# Remodeling a minibinder against an EthD domain-containing protein

The starting design was an 81-residue helical minibinder that lay against its target, an EthD domain-containing protein from leotiomyceta, mainly through its fourth helix.

Target: MGKSQGLFSVTISAKRKPGMDEDAYHKYISETHAGHLKHLLVEKKIVDYTMDIENLFPNLPSINRSPYDAFVTIVFRNIEDYVSVKNDPHYMSVVNPDHGNFADGPSTMMSFGWFEKHVADGKLVEG

Starting design: MKYLEPLIEYIRKLPGGEEAAEELAEYAKKHGGYETAQKAREILQRMIREEGLTTAEIFSMKDHINIFAYEVERERRRREQ

Structure prediction before any mutation:
């Protein structure tokens, strides 16, 4: 039993497609892919859409780096909101096919979980 | 069960999907939701190896499986209340 704030998430642990440059990957997902998706997420009442992109320290030895290139989190109150994104014609014709331009599909992992904030914008979250 | 039929119908549309969809549908008649979700994951891995799915197809299949698995868990929670 969790003390849920009424939030759930999917986190995508992603690798870039074979041969893609790390900086090109960063630019593509931040600008092009997010640009295709973010307005639809707002329309479907998605709570939050974030990317953690793992190229801040490109010279850090591989033993100290995650095997993934990015962690992308989508936060929602109802699974039906997430489903409505995936069933939207714009998602199906534009966003989903765009994955082929940057993602390694077979290695992508998706995790559904409880999402909790305890600090936001430098302030405690009470509930 | 909610989201099972959409999952089966999506599989049916994929390369090699007719047999894979029937395999999952028959499995679901004999097993619970968690086992069915796991079977779908196994089918996806086989199709990735054997059928050459596009990246978009892989993402969509993973989404369908996980949405179904979420519903299985949501239904379990309702029964426990």
């Amino acid at each position: 039993m969790g003390k849920s704030q009424g939030l759930f998430s999917v986190t995508i642990s992603a690798k870039r497609k074979p041969g893609m440059d790390e900086d090109a990957y960063h630019k593509y997902i931040s600008e092009t892919h997010a640009g295709h998706l973010k307005h639809l997420l707002v329309e479907k009442k998605i709570v939050d859409y974030t990317m953690d992109i793992e190229n801040l320290f490109p010279n850090l030895p591989s033993i100290n780096r995650s095997p993934y290139d990015a962690f992308v989190t989508i936060v929602f109150r109802n699974i039906e909101d997430y489903v409505s994104v995936k069933n939207d014609p714009h998602y199906m014709s534009v966003v989903n096919p765009d994955h082929g331009n940057f993602a390694d599909g077979p290695s992508t992992m998706m995790s559904f979980g409880w999402f909790e904030k305890h600090v936001a914008d430098g302030k405690l979250v009470e509930g | 069960m909610k989201y099972l039929e959409p999952l089966i119908e999506y599989i049916r549309k994929l390369p090699g999907g007719e047999e894979a969809a029937e395999e999952l549908a028959e499995y679901a008649k004999k097993h619970g939701g968690y086992e069915t979700a796991q079977k779908a994951r196994e089918i996806l891995q086989r199709m990735i190896r054997e059928e050459g799915l596009t990246t978009a197809e892989i993402f969509s299949m993973k989404d369908h499986i996980n949405i179904f698995a979420y519903e299985v868990e949501r239904e379990r929670r309702r029964r426990e209340q």

At one end of that helix, binder Phe59 sat among target His99, Ala103, Gly105, Thr108 and Met110. Farther along, binder Asp63 paired with target Lys86, while Ile67 and Tyr70 covered a hydrophobic surface around target Ile79. Every structure here, and every gain, loss or tie in binding, was computed rather than measured.

## Y3M/F59W

Binder Tyr3 rested on target Val83, and Phe59 occupied the site between target His99 and Met110. The Y3M/F59W mutant was predicted to bind worse than the starting design. Trp59 kept most of its neighbors and reached target Ile12, but Met3 found no steady partner, and binder Lys2 lost its salt bridge to target Glu80. Either the bulkier ring or the loosened N-terminus could have been responsible.

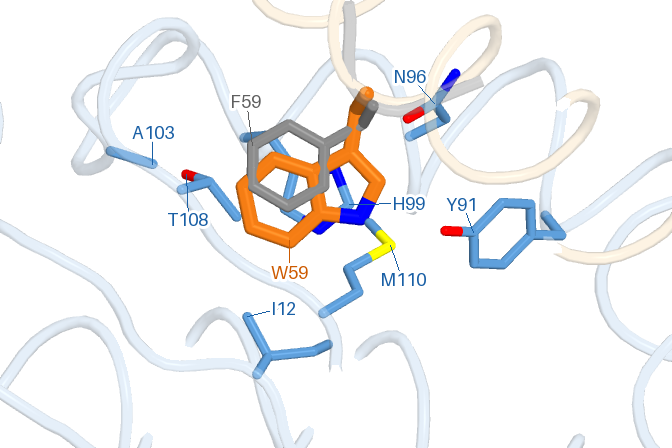
F59W, with the old side chain in gray, the new one in orange and target residues, including Ile12, His99 and Met110, in blue. Here and below, any dashes link polar atoms that lie close in one sampled model; the discussion ignores those that don't recur across predictions.

## Y3D/F59N

The same aromatic residues, facing target Val83 and the His99 site, became small and polar. When modeled, Y3D/F59N appeared to impair binding severely. No reliable complex emerged, probably because neither aspartate nor asparagine can replace a ring's broad nonpolar surface.

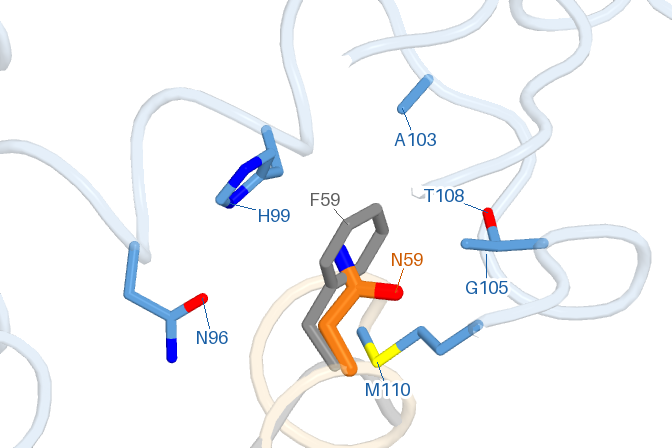
F59N beside target His99, Ala103 and Met110.

## I48A/F59S/K62Q/R77W

Besides Phe59, these changes replaced binder Ile48, which touched target Pro106; Lys62, which hydrogen-bonded to the target backbone at Gly105, Pro106 and Thr108; and Arg77, which lay on target Trp114. The predicted interface was far weaker, and the binder's placement was uncertain. Shrinking the hydrophobic side chains was a plausible cause, though no change was isolated.

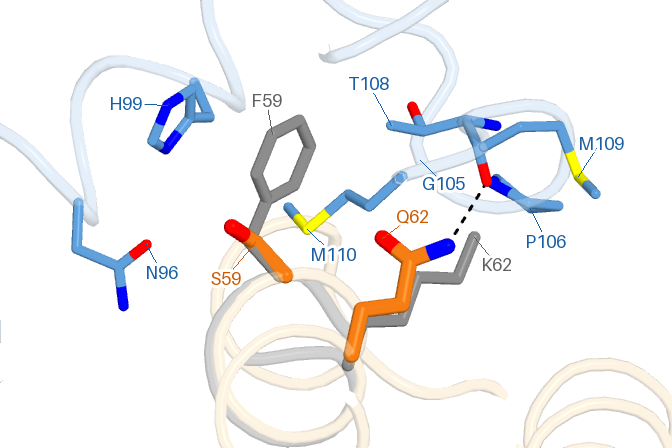
F59S and K62Q near target His99, Pro106 and Thr108.

## K62R/D63E/Y70H/R74H

Binder Lys62 bonded to the target backbone, Asp63 engaged target Tyr82 and Lys86, Tyr70 covered target Phe8 and Ile79, and Arg74 paired with target Glu80. The mutant was predicted to bind worse. Arg62 and His70 preserved the old contacts. Glu63 kept the salt bridge but traded target Tyr82 for Tyr91, and His74 had no lasting partner, so those positions were the likelier sources of the loss.

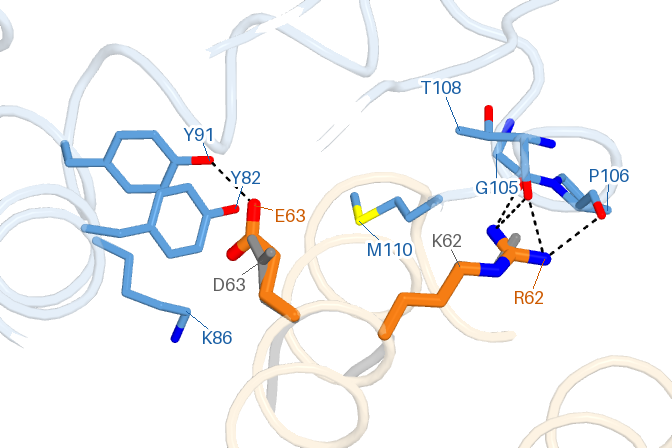
D63E and K62R with target Tyr82, Lys86, Tyr91 and Thr108.

## A56Q/I58V/N66S/R74Q

Binder Ala56 met target Asn96, Ile58 lay on target Gly105 and Pro106, Asn66 touched target Phe112, and Arg74 paired with target Glu80. Together the changes appeared to impair binding in the model. Gln56 reached target Pro97 and Ser66 stayed on Phe112, but Val58 fell short of Pro106, and Gln74 only grazed Phe8 and Trp114. The lost packing and salt bridge may have outweighed the gain.

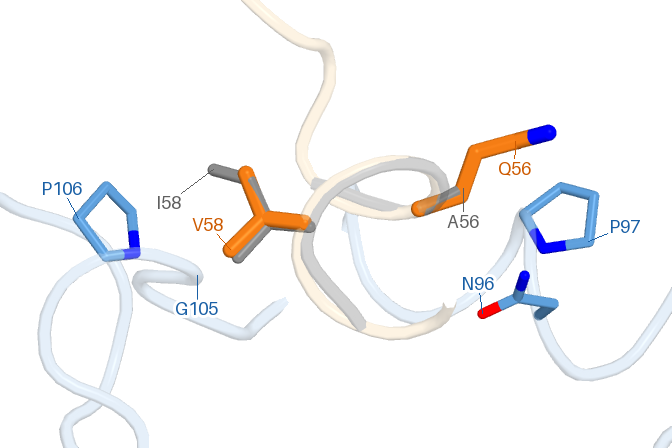
A56Q and I58V beside target Asn96, Pro97, Gly105 and Pro106.

## F59S/N66Y

Binder Phe59 filled the target's His99 site, and Asn66 touched target Phe112. For this mutant, the computed interface was much weaker. Tyr66 added packing and a backbone hydrogen bond at target Met110, although binder Asp63 lost hold of that residue. Ser59 scarcely reached the target, suggesting that extra contact elsewhere could not make up for an emptied site.

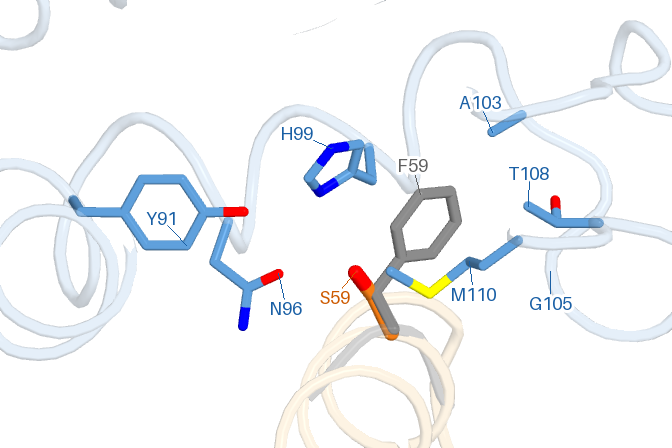
F59S among target Tyr91, Asn96, His99 and Met110.

## T55S/A56K/F59V/S60D

These changes clustered around Phe59, where binder Thr55 touched target His99 and Gly100, and Ala56 and Ser60 hydrogen-bonded to target Asn96. The mutant was predicted to bind far worse and had no dependable pose. Valine is hydrophobic but may have been too short for the site, and the neighboring changes could have added to the damage.

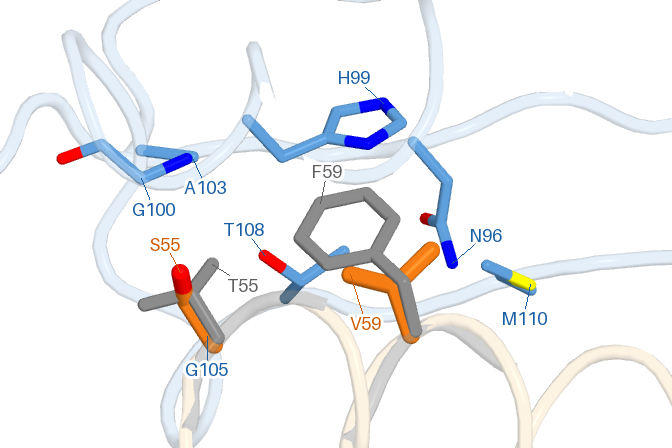
F59V and T55S, laid onto the earlier design's pose, near target Asn96, His99 and Gly100.

## H64K/Y70H

Binder His64 had no steady target contact, while Tyr70 lay on target Phe8 and Ile79. In the model, H64K/Y70H appeared to enhance binding, and it became the best design so far. His70 kept the same partners, Lys64 brushed target Asn87, and binder Tyr3 gained a hydrogen bond to target Glu80. These modest differences did not clearly explain the gain.

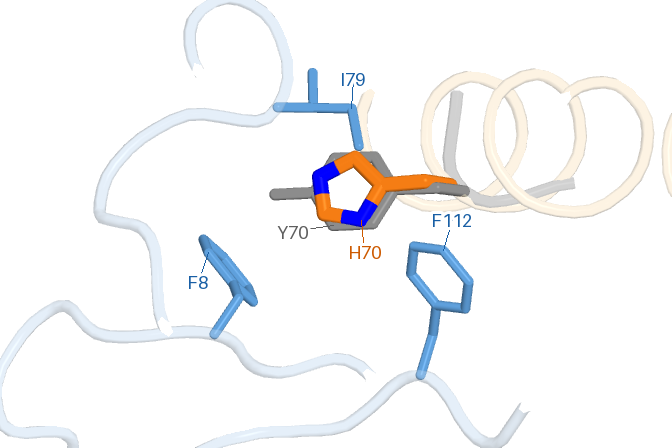
Y70H beside target Phe8, Ile79 and Phe112.

## P6K/K62N/N66I/H70F

In the H64K/Y70H design, Pro6 was away from the interface, Lys62 bonded to the target backbone, Asn66 touched target Phe112, and His70 covered target Phe8 and Ile79. The mutant's interface was predicted to bind about as well, and the changes were not kept. Lys6 stayed free of the target. Ile66 spread over target Met110 to Phe112, and Phe70 also reached Phe112. That packing may have offset the loss of the backbone bonds at position 62 and of the binder's N-terminal links to target Glu80.

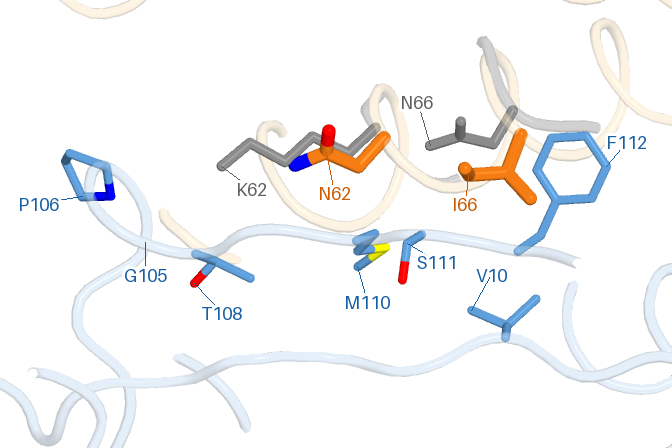
K62N and N66I near target Thr108, Met110 and Phe112.

## T55S/K62E

Binder Thr55 touched target His99 and Gly100, next to the stretch of backbone held by Lys62. The mutant was predicted to bind worse. Ser55 gained backbone hydrogen bonds to target Ala103 and Gly105, but Glu62 retained only packing on Met110. A carboxylate cannot donate hydrogen bonds as lysine does, and it may have been unwelcome near the target's backbone carbonyls.

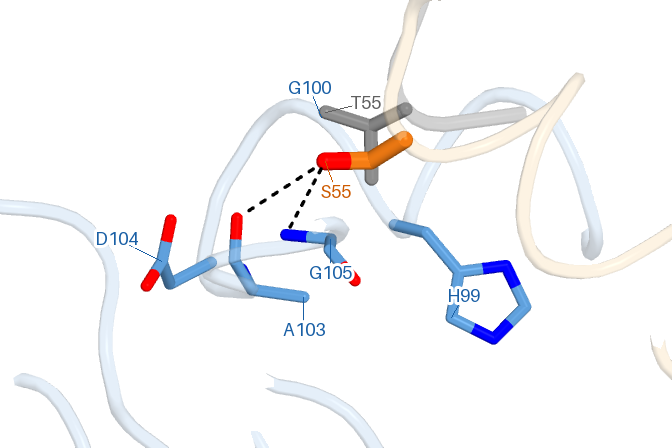
T55S beside target His99, Ala103 and Gly105.

## T55Q/F59Q/I67W/R74A

Binder Thr55 and Phe59 flanked target His99, Ile67 sat on target Ile79, Tyr82 and Val83, and Arg74 paired with target Glu80. When modeled, the changes appeared to impair binding greatly, leaving no convincing complex. A polar residue at 59 and an oversized one at 67 could each have disrupted the fit.

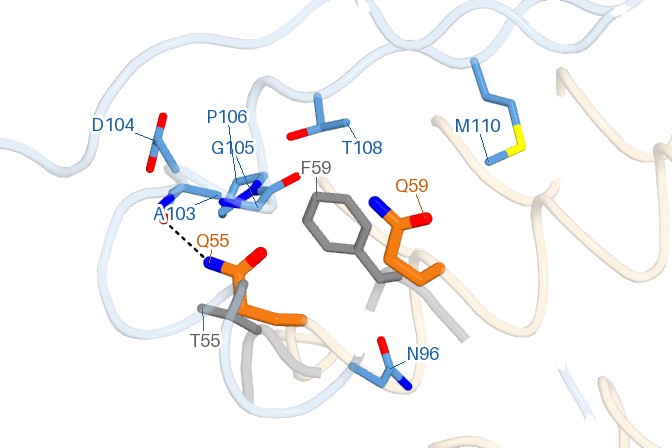
F59Q and T55Q near target Asn96, Ala103 and Thr108.

## K62L/H70F/R74M/R77W

Binder Lys62 held the target backbone and touched Met110, His70 covered target Phe8 and Ile79, and Arg74 paired with target Glu80. Arg77 by now had no steady contact. The predicted interface was stronger, and this mutant became the best design so far, retaining Lys64.

Leu62 packed against target Thr108 and Met110, Phe70 added target Phe76, Met74 lay across target Phe8 and Trp114, and Trp77 reached target Met1. The backbone bonds of Lys62 and the salt bridge of Arg74 were gone, and binder Phe59 no longer touched target Gly105 or Met110. Broader hydrophobic burial probably more than repaid these losses, since exposed polar bonds must compete with water, but the credit belonged to the changes as a group.

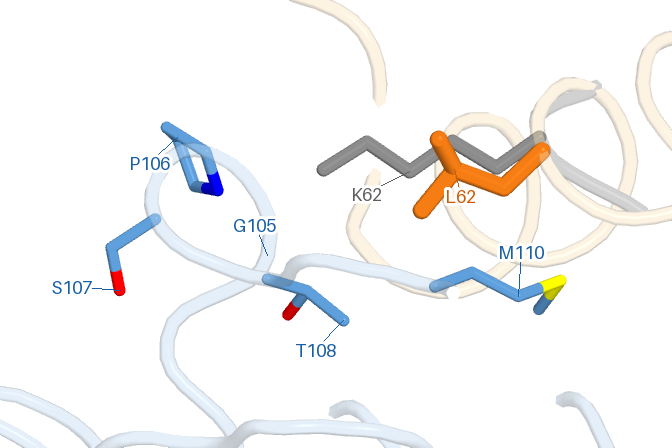
K62L beside target Pro106, Thr108 and Met110.

## F59M/M74K

In the new best design, Phe59 touched target Ile12, His99, Ala103 and Thr108, and Met74 covered target Phe8 and Trp114. The mutant was predicted to bind worse. Met59 lost target Ala103, and Lys74 exchanged its packing for a salt bridge to target Glu80, which also ended up near the like-charged binder Glu71. The ion pair apparently did not compensate for the reduced nonpolar contact.

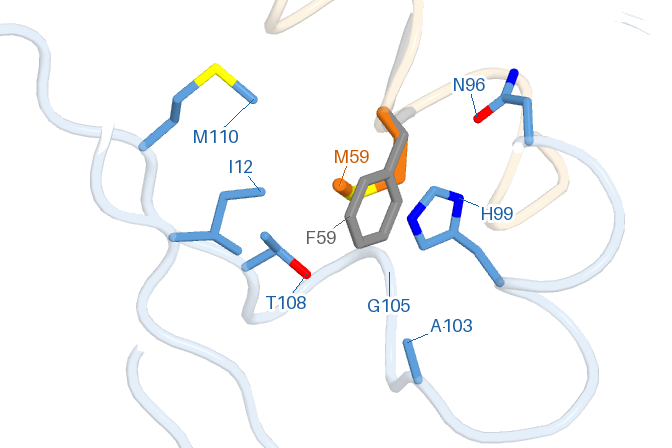
F59M among target Ile12, His99, Ala103 and Thr108.

## I67V/F70H

Binder Ile67 sat on target Ile79, Tyr82 and Val83, and Phe70 on target Phe8, Phe76 and Ile79. The modeled changes appeared to weaken binding. Val67 kept its partners and added target Phe112, while His70 lost Phe76. Both side chains were smaller, so thinner packing was a reasonable explanation, although histidine at 70 had been part of an earlier gain.

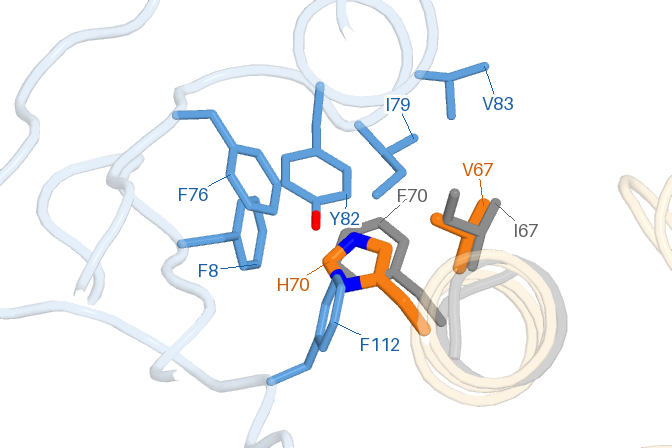
I67V and F70H with target Phe8, Phe76, Ile79 and Val83.

## T55A/A56E

Binder Thr55 touched target His99, Gly100 and Gly105, and Ala56 made a backbone hydrogen bond to target Asn96. The computed interface bound about the same, and the best design so far stood. Ala55 kept only His99, while Glu56 lost the hydrogen bond but packed on Asn96 and Pro97. This edge of the interface seemed tolerant, unless the effects simply canceled.

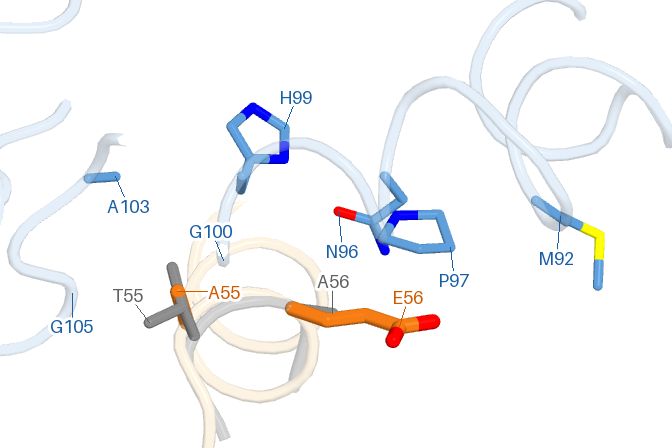
T55A and A56E near target Asn96, Pro97 and His99.

## T55L/F59N/L62H/I67L

Binder Thr55 and Phe59 bordered target His99, Leu62 rested on target Thr108 and Met110, and Ile67 lay against target Ile79, Tyr82 and Val83. The mutant was predicted to bind far worse, with no well-defined pose. The result matched those of the other mutants carrying a polar residue at 59, though the remaining changes may have contributed.

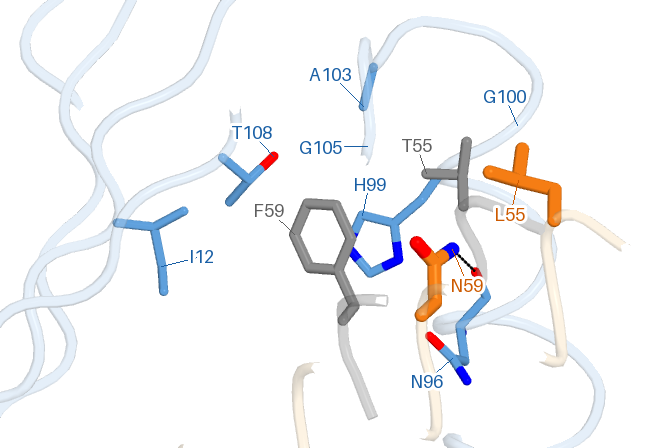
F59N and T55L near target Ile12, His99 and Gly100.

## I48V/I67G

Binder Ile48 touched target Pro106, and Ile67 covered target Ile79, Tyr82 and Val83. When modeled, the pair appeared to impair binding sharply. Val48 still met Pro106, but Gly67 made only glancing contact. Nearby, binder Asp63 lost its packing on target Tyr82 and Met110, and Asn66 left target Phe112. Glycine was the likelier cause, because it removes the side chain and tends to destabilize helices.

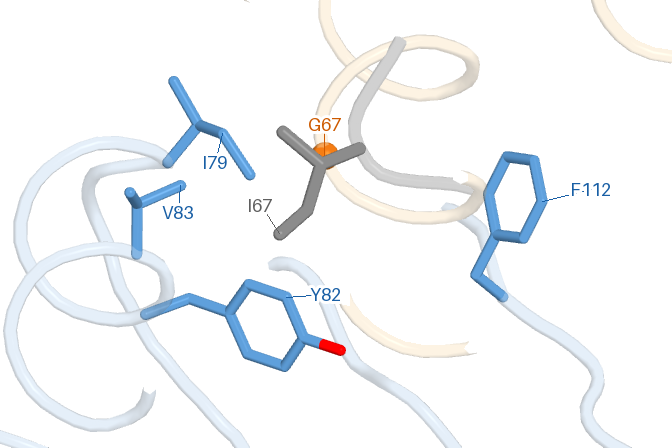
I67G facing target Ile79, Tyr82 and Val83.

## Y3V/L62Y

Binder Tyr3 lay on target Val83, and Leu62 on target Thr108 and Met110. The predicted interface was much weaker. Tyr62 kept both partners and added a backbone hydrogen bond to Thr108, but Val3 lost contact. Binder Lys2 parted from target Glu80, and Asp63 from target Tyr82, which bonded to binder Asn66 instead. The larger ring at 62 may have shifted the helix, or losing Tyr3 may have loosened the N-terminus.

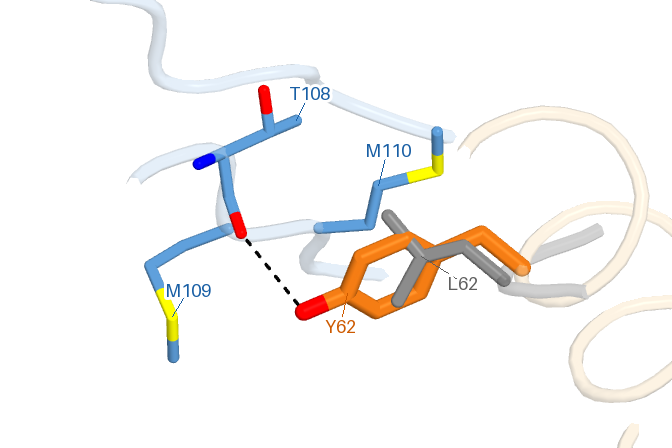
L62Y beside target Thr108, Met109 and Met110.

## K2V/A56P/F59I/F70L

Binder Lys2 paired with target Glu80, Ala56 met target Asn96, Phe59 filled the His99 site, and Phe70 covered target Phe8, Phe76 and Ile79. The mutant was predicted to bind worse. Pro56 and Leu70 kept the old contacts and added target Pro97 and Phe112, respectively. Val2 lost the salt bridge, however, and Ile59 touched only His99, suggesting that a branched side chain filled that site poorly.

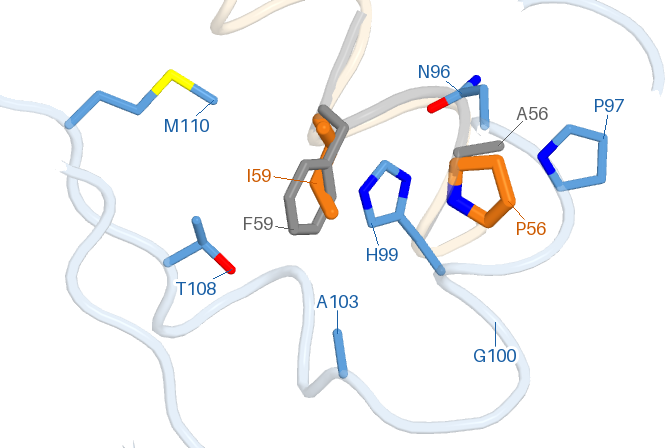
F59I and A56P near target Asn96, Pro97, His99 and Thr108.

## The resulting design

The best design overall carried K62L/H64K/Y70F/R74M/R77W relative to the start. It was predicted to bind far better than the starting design, with a confidently modeled interface.

Final design: MKYLEPLIEYIRKLPGGEEAAEELAEYAKKHGGYETAQKAREILQRMIREEGLTTAEIFSMLDKINIFAFEVEMERWRREQ

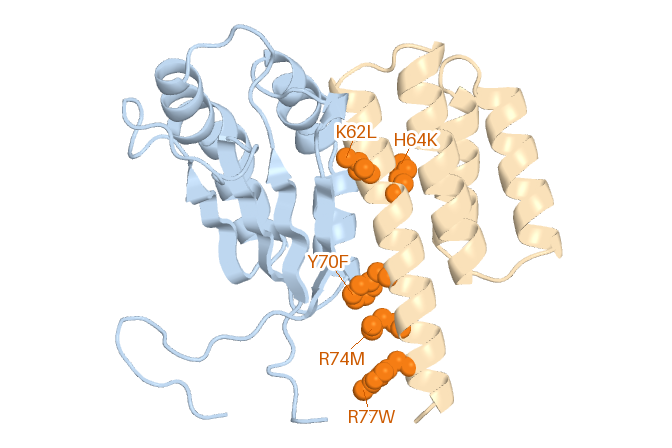
The final complex, with the target in pale blue, the binder in pale orange and the side chains that differ from the start as orange spheres.

## What the target wants from a binder

The predictions favored a helix with well-fitted hydrophobic side chains along one face. The clearest preference was for phenylalanine at binder position 59, against target Ile12, His99, Ala103 and Thr108. Every mutant that replaced it fared worse, and those with polar residues or valine fared far worse, although all carried other changes too. Isoleucine was similarly favored at 67, over target Ile79, Tyr82 and Val83.

Around these anchors, the predictions favored Leu62 on target Thr108 and Met110, together with Phe70, Met74 and Trp77 across target Phe8, Phe76, Trp114 and Met1. The best design also retained binder Asp63 against target Tyr82 and Lys86, Ser60 bonded to target Asn96, and Lys2 and Tyr3 beside target Glu80 and Val83. It carried Lys64 as well, whose role remained unclear, while positions 55 and 56 seemed more forgiving.

The predictions argued against small or polar residues at 59, glycine at 67 and removal of Tyr3, and more tentatively against glutamate or tyrosine at 62. An added hydrogen bond or salt bridge generally did not rescue predicted binding when it came with a loss of hydrophobic packing.